# Designing a minibinder against the acetolactate synthase small subunit

The target is the bacterial acetolactate synthase small subunit: MQHTLIALVENKPGVLNRVASLFRRRNFNIESLNVGHTDRKDISRMTIVINSDEVDARKVEANLYKLVNVIDVQDVSTQPAVIRDLALIKVKAALDQRAEIANLASIFRGRIVDVAADSVIVEITGTEDKIESLIELLRPFGILEMVRTGQVAMLRGGYEPVRHTPGAGSNGHHPEEVLEFD

The starting minibinder is: GLSFAERFPLMDQYFKNFAAFGKLHAEARRKGPEASDEERDAVFHAFAYANHALNKAFKTGELDKYTKAMEQ

In silico complex, binder last:
């Protein structure tokens, strides 16, 4: 069972270490992590995908709140959310293969973001299944390098966040996509 | 002993790319509408590289080793 948690944390190097130590000590089954900036310079947003049962997901949430730098944790697993991953795929491409690769990318609404003598880079965003499908179609050409952001999730407009274990200072009202921070 | 990059190559990649993401993002924001598509793409690509390295370090156990070393 997959759970998607969104954590807002202070943007400091030691926060990642504390989150990682928590995951290590508790042996949580974390599928992916994504860390990005918010519109506030001192706040980062983590998307944490857990492959576990409901009890373990609640334990992850509760333990995250014990960390002093964690401001808020939302569970969007059972709510309408936009979930996206981004991949950059460097594909070996002879001159006569560029059009074929471009056509494949276009079918998945991806785009070519770099063209070199022997390779092209395809950028694709979307669901994990969409990205995996394109990767499998590009694999016969030769994948030279690939990177992925991991899933980013955001609750759709008009819905309220679900919080099972509110942390200190996070009990305030939260509109869907806008949060107040102390 | 070994350098940080030799001991923790994925964490090194993460920190370098996340720093680059922050710098490129600030530069693109400063230029606003005048930032080129290439400059905007560079922001997203640095973000992608950083998070890729982080997830790989997590799944391979390098993140655990790094975290344990920092606790000492």
């Amino acid at each position: 069972m997959q759970h998607t948690l969104i954590a807002l944390v202070e943007n400091k190097p030691g926060v990642l270490n504390r989150v990682a130590s928590l995951f290590r000590r508790r042996n949580f089954n974390i599928e992916s992590l994504n860390v990005g900036h918010t519109d506030r310079k001192d706040i980062s947003r983590m998307t944490i995908v857990i492959n576990s049962d409901e009890v373990d997901a609640r334990k992850v949430e509760a333990n995250l709140y014990k960390l002093v730098n964690v401001i808020d944790v939302q569970d969007v697993s059972t709510q309408p959310a936009v979930i996206r991953d981004l991949a950059l795929i460097k594909v070996k491409a002879a001159l006569d293969q560029r059009a074929e690769i471009a056509n494949l990318a276009s079918i998945f609404r991806g785009r070519i973001v770099d063209v070199a003598a022997d390779s092209v880079i395809v950028e694709i965003t979307g669901t994990e299944d969409k990205i995996e499908s394109l990767i499998e179609l590009l694999r016969p050409f030769g994948i030279l390098e690939m990177v992925r952001t991991g899933q980013v999730a955001m609750l759709r407009g008009g819905y309220e966040p679900v919080r099972h274990t509110p942390g200190a200072g996070s009990n305030g009202h939260h509109p869907e996509e806008v949060l107040e921070f102390d | 002993g070994l350098s940080f990059a030799e001991r923790f190559p994925l964490m090194d990649q993460y920190f370098k790319n996340f720093a680059a993401f922050g710098k490129l993002h600030a530069e693109a924001r400063r230029k606003g509408p005048e930032a080129s598509d290439e400059e905007r793409d560079a922001v997203f690509h640095a973000f992608a590289y950083a998070n890729h390295a982080l997830n790989k370090a997590f799944k391979t156990g390098e993140l655990d080793k790094y975290t344990k070393a920092m606790e000492q």

Every structure and every shift in binding described here comes from computation, and none has been measured.

## L54->F

Each step alters the template, meaning the best design so far. In the binder's second helix, L54 rests against target L16 and V35. What happens when it becomes phenylalanine?

The change is predicted to destabilize the complex, so the starting design remains the template. The variant cannot be placed reliably on the target, leaving its contacts unknown. The ring may be too bulky for the space leucine fills.

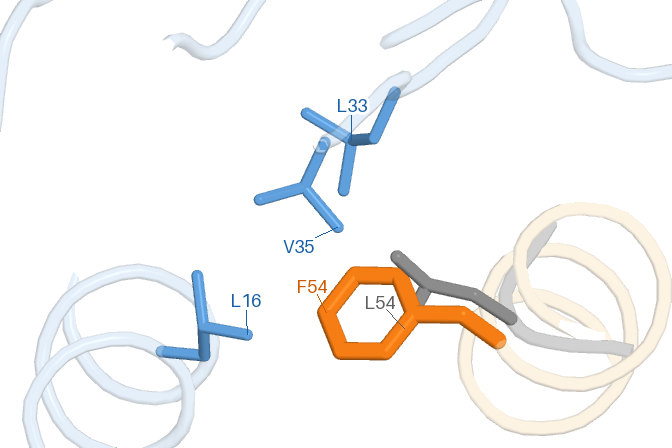
L54->F beside target L16, L33 and V35, with the old side chain in gray, the new one in orange and target residues in blue. These views use one predicted model apiece and draw its polar contacts as dashes; the description keeps to bonds found in a majority of the models.

## D64->P

Binder D64, in the third helix, lies against target R24. How does proline fare here?

Proline is predicted to destabilize the complex, and D64 stays. No trustworthy bound arrangement emerges, but proline lacks the backbone NH used in helical hydrogen bonds and plausibly distorts this helix.

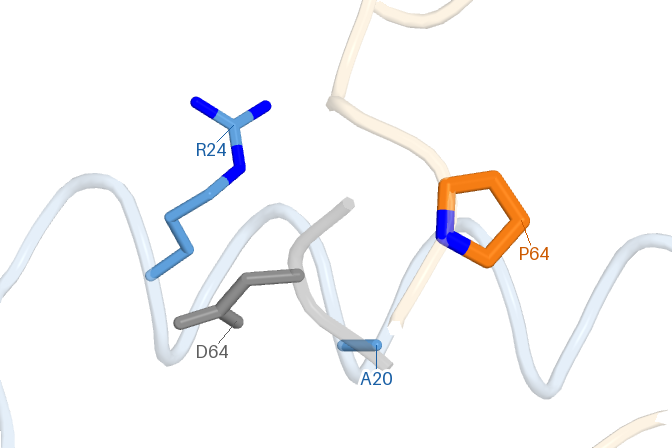
D64->P near target A20 and R24, with the variant superimposed on the earlier design's pose.

## F44->L

F44, in the binder's second helix, makes no consistent contact with the target. Does a change to leucine matter?

It is predicted to stabilize the complex, and L44 enters the template. Leucine only grazes target L86, while elsewhere binder N55 now meets target S32 and binder K68 meets target R24. Removing the ring may let the binder settle more closely.

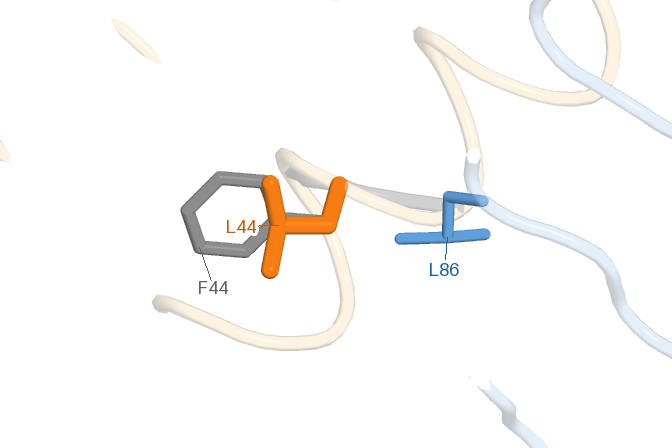
F44->L beside target L86.

## H52->M

H52, in the binder's second helix, sits against target V147 and hydrogen-bonds to the backbone of R148. What does methionine do in its place?

The prediction is a destabilized complex, so the template keeps H52. The variant's placement is too uncertain to show contacts. A likely cost is that methionine cannot reproduce the hydrogen bonding of histidine's ring.

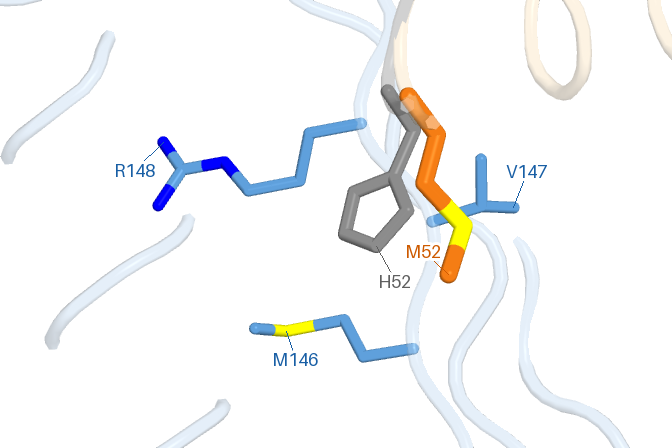
H52->M with target M146, V147 and R148.

## F47->Q

Binder F47, in the second helix, covers target T149 and V152. What follows from making it a polar glutamine?

Predicted stability is about the same, and F47 is retained. Q47 hydrogen-bonds to the backbone of target V35, and binder F21 reaches target G36, but binder H52 loses a hydrogen bond to the backbone of target R148. The gains may simply offset that loss and the missing ring.

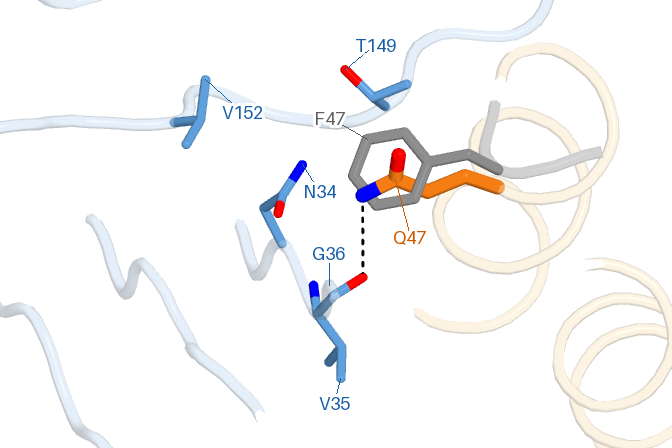
F47->Q among target N34, V35, G36, T149 and V152.

## Y66->L

Y66, in the binder's third helix, just brushes target N17. How does leucine compare?

The complex is predicted to be about as stable as before, so the template is unchanged. Leucine touches N17 just as lightly, suggesting that neither side chain contributes much here.

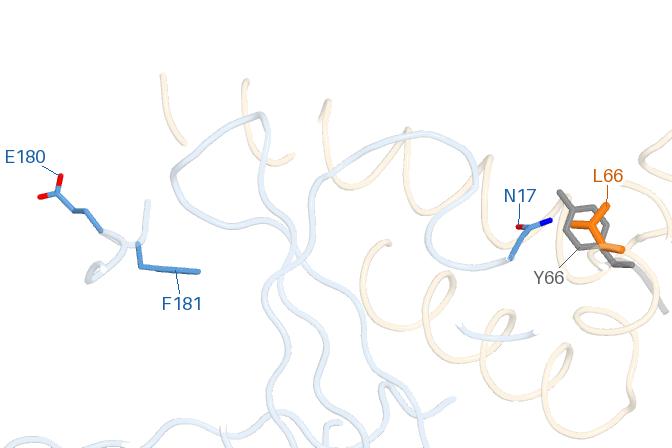
Y66->L with target N17, E180 and F181.

## L63->F

In the binder's third helix, L63 lies against A20 on a target helix. What is the effect of a larger phenylalanine?

This step is predicted to destabilize the complex and is set aside. F63 touches target L16 as well as A20, yet binder F47 loses target V152 and binder T67 loses target S21. The ring may make room for itself by nudging the binder away from other contacts.

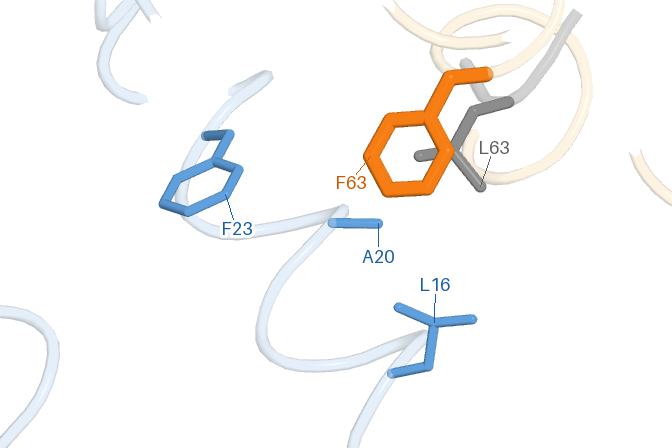
L63->F near target L16, A20 and F23.

## F21->Y

F21, in the binder's first helix, leans on target H37. What comes of adding a hydroxyl to make tyrosine?

Tyrosine is predicted to stabilize the complex and joins L44 in the template. Y21 contacts target G36 and H37 and hydrogen-bonds to the H37 backbone. Binder R29 also reaches target D39, though binder K59 loses its hydrogen bond to the backbone of target E31. The benefit probably comes from anchoring to the target strand while keeping the aromatic contact.

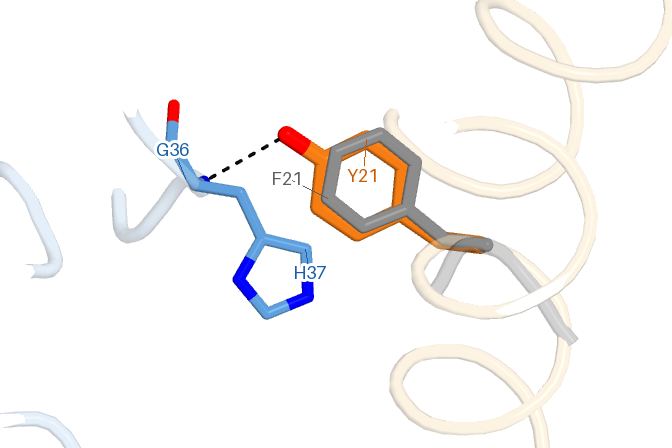
F21->Y beside target G36 and H37.

## N51->M

Binder N51, in the second helix, touches target N34 and T149 and hydrogen-bonds to the backbone of V35. How does the site respond to methionine?

A destabilized complex is predicted, and N51 stays. M51 touches all three residues but makes no hydrogen bond. Binder K59 regains its bond to target E31, but the first helix loses ground: F18 parts from target V35, and Y21 gives up target G36 and its bond to H37. The short amide seems to hold this strand where its neighbours can reach it.

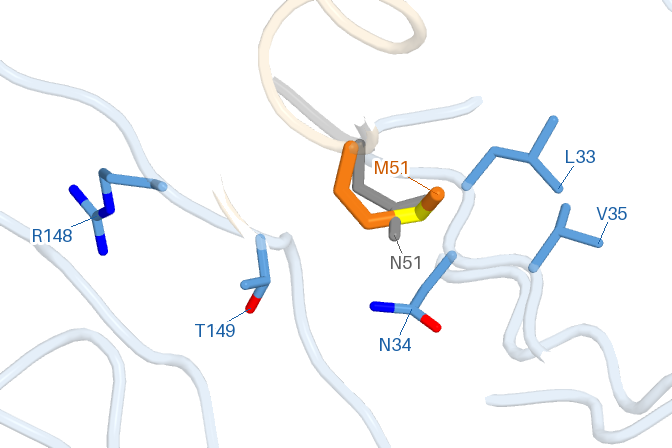
N51->M among target L33, N34, V35, R148 and T149.

## H52->Y

Binder H52 still rests on target V147 and bonds to the R148 backbone. What if it becomes another polar aromatic residue, tyrosine?

The change is predicted to destabilize the complex and is not kept. Y52 lies against target V147 and R148, with its hydrogen bond going to the backbone of M146. Taken with methionine, this suggests that the site prefers histidine's compact shape and its bond to R148.

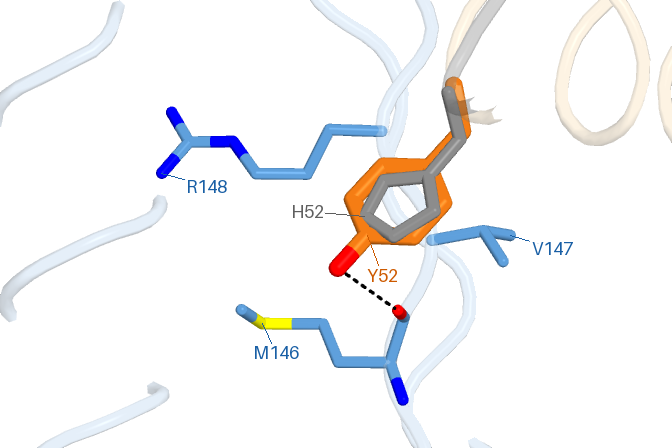
H52->Y with target M146, V147 and R148.

## F47->L

In the current template, binder F47 spans target N34, G36, T149 and V152. How does a smaller hydrophobic residue do?

Leucine is predicted to destabilize the complex, so F47 remains. L47 only skims target V35, G36 and T149, although binder T67 gains a hydrogen bond to target R24. Leucine probably gives up the ring's broad coverage without the compensating backbone bond that glutamine offers.

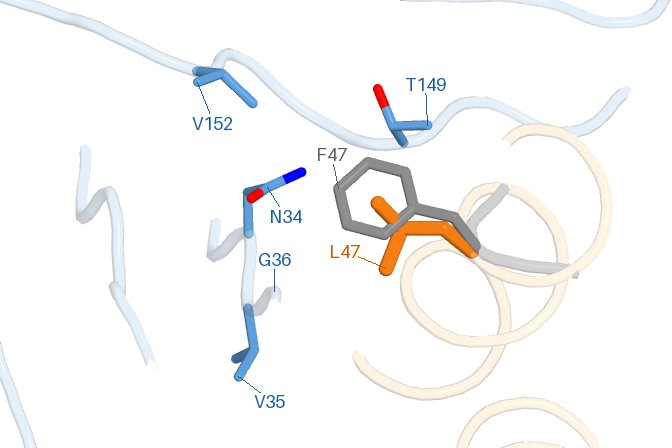
F47->L among target N34, V35, G36, T149 and V152.

## F58->D

F58, late in the binder's second helix, contacts I30 in a target loop. What happens with a small, charged aspartate?

Little difference in stability is predicted, and the template stands. D58 hardly reaches I30. Binder H25 gains contact with target H37 and binder T67 bonds to target R24, while binder N55 loses target S32. The ring apparently brings little net benefit, perhaps because its bulk hinders contacts elsewhere.

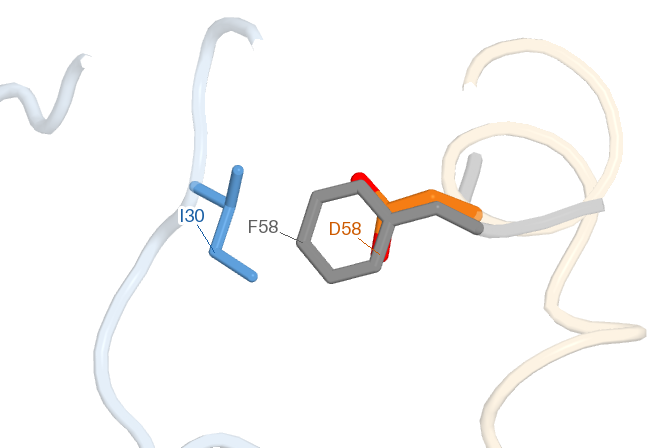
F58->D beside target I30.

## D64->Q

Binder D64 now both touches target R24 and forms a salt bridge with it. What does neutral glutamine do?

It leaves predicted stability essentially level and is not adopted. Q64 still touches R24, without the salt bridge. Binder T67 gains a hydrogen bond to that arginine as binder K68 loses contact with it. The charge seems dispensable, which points to the backbone as proline's problem.

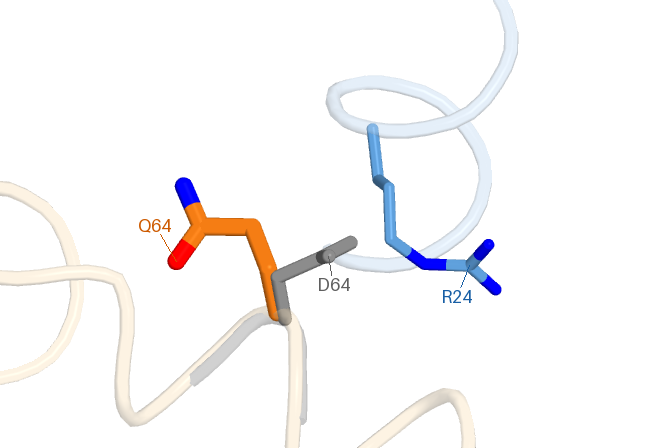
D64->Q beside target R24.

## N55->H

N55, in the binder's second helix, sits against target S32 and hydrogen-bonds to the backbone of L33. How does histidine fare there?

It is predicted to destabilize the complex severely, and the template keeps N55. H55 still touches S32, but the backbone bond is gone. The larger, rigid ring probably cannot put a polar atom where the amide does, leaving the target's backbone without its partner.

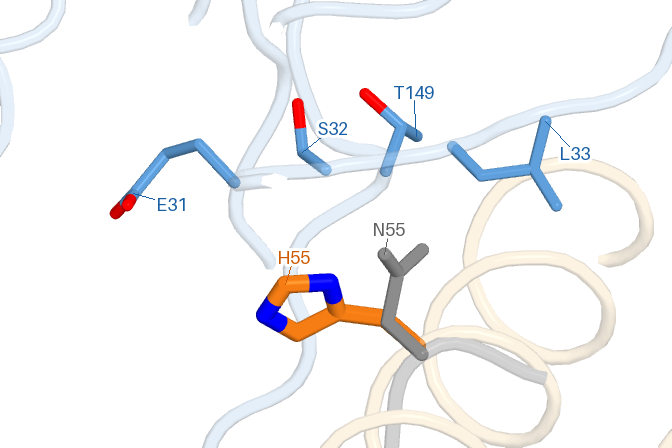
N55->H with target E31, S32, L33 and T149.

## F58->L

Binder F58 still lies against target I30. What does leucine do at this position?

This change is predicted to stabilize the complex greatly, and L58 joins Y21 and L44 in the template. Leucine contacts both I30 and S32 of the target. As with aspartate, binder H25 meets target H37 and binder T67 bonds to target R24. Removing the ring may allow those gains in both variants, while only leucine also packs well locally.

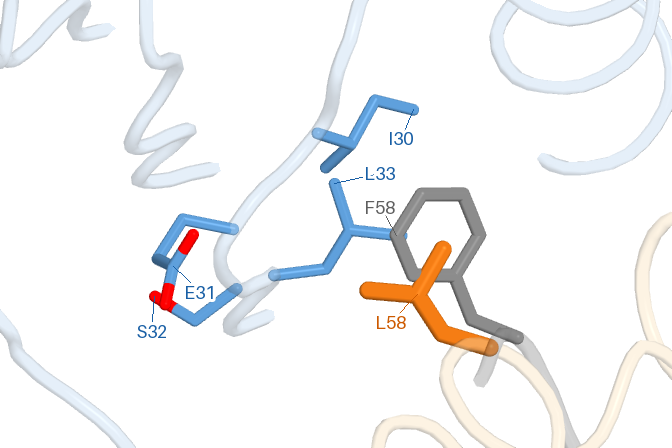
F58->L with target I30, E31, S32 and L33.

## D41->R

D41, early in the binder's second helix, forms a salt bridge with target R111 but sits near the like charge of target E123. What does reversing its charge do?

The complex is predicted to be neither stabilized nor destabilized appreciably, so D41 stays. R41 forms a salt bridge with E123 and lies against the like-charged R111. Either charge appears to buy an attraction at the price of a repulsion.

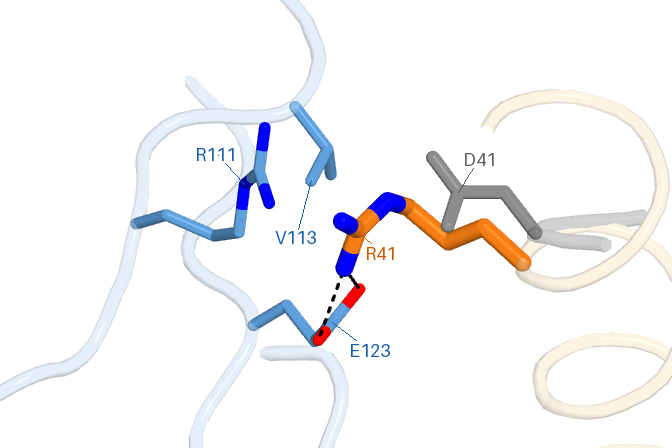
D41->R near target R111, V113 and E123.

## T67->E

T67, in the binder's third helix, touches target A20 and S21 and hydrogen-bonds to R24. What results from a change to glutamate?

Glutamate is predicted to destabilize the complex, and T67 is kept. E67 contacts target N17, A20 and S21, hydrogen-bonds to S21 and forms a salt bridge with R24, while binder L58 gains target L33. However, binder H25 loses target H37 and binder F47 loses target V152. The local contacts do not explain the outcome; the longer side chain may shift the rest of the binder.

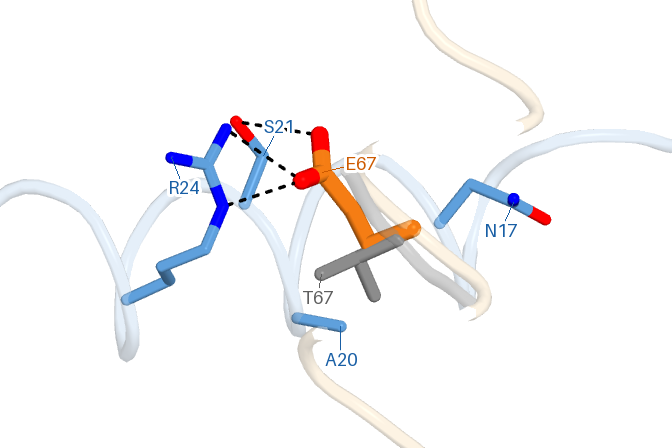
T67->E with target N17, A20, S21 and R24.

## F21->Y + F44->L + F58->L

The best design overall is: GLSFAERFPLMDQYFKNFAAYGKLHAEARRKGPEASDEERDAVLHAFAYANHALNKALKTGELDKYTKAMEQ

Together, its three changes are predicted to stabilize the complex greatly relative to the start, and its interface is modelled with confidence.

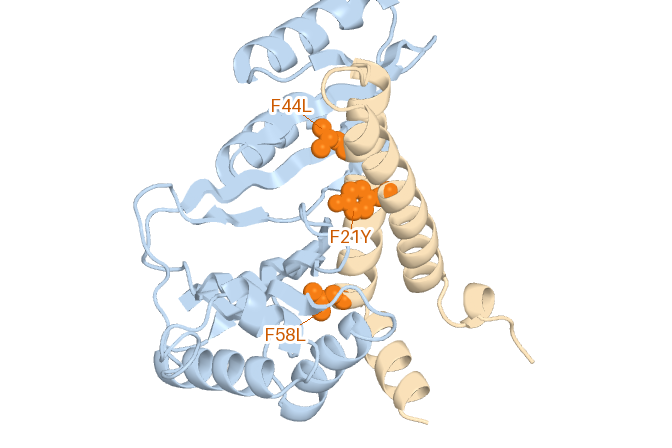
The whole final complex, with the target in pale blue, the binder in pale orange and the side chains of F21->Y + F44->L + F58->L as orange spheres.

## What does this target want from a binder?

The predictions favor side chains that hydrogen-bond to the backbone of the target's strands. Binder N55, N51 and Y21 engage target L33, V35 and H37 respectively, while binder H52 engages target R148. That calls for short amides at 51 and 55, histidine at 52 and tyrosine at 21.

Around these bonds, they favor hydrophobic residues of the appropriate size. Leucine is preferred to phenylalanine at binder positions 44, 54, 58 and 63, which face target L86, L16, I30 and A20. Binder position 47 is better served by phenylalanine than by leucine, with glutamine about equal to the ring.

There is more latitude at binder positions 41, 64 and 66, which tolerate arginine, glutamine and leucine respectively. The predictions argue against proline at 64, glutamate at 67 and, most strongly, histidine at 55. They also caution against judging a side chain by its own contacts, since a local gain can come with losses across the interface.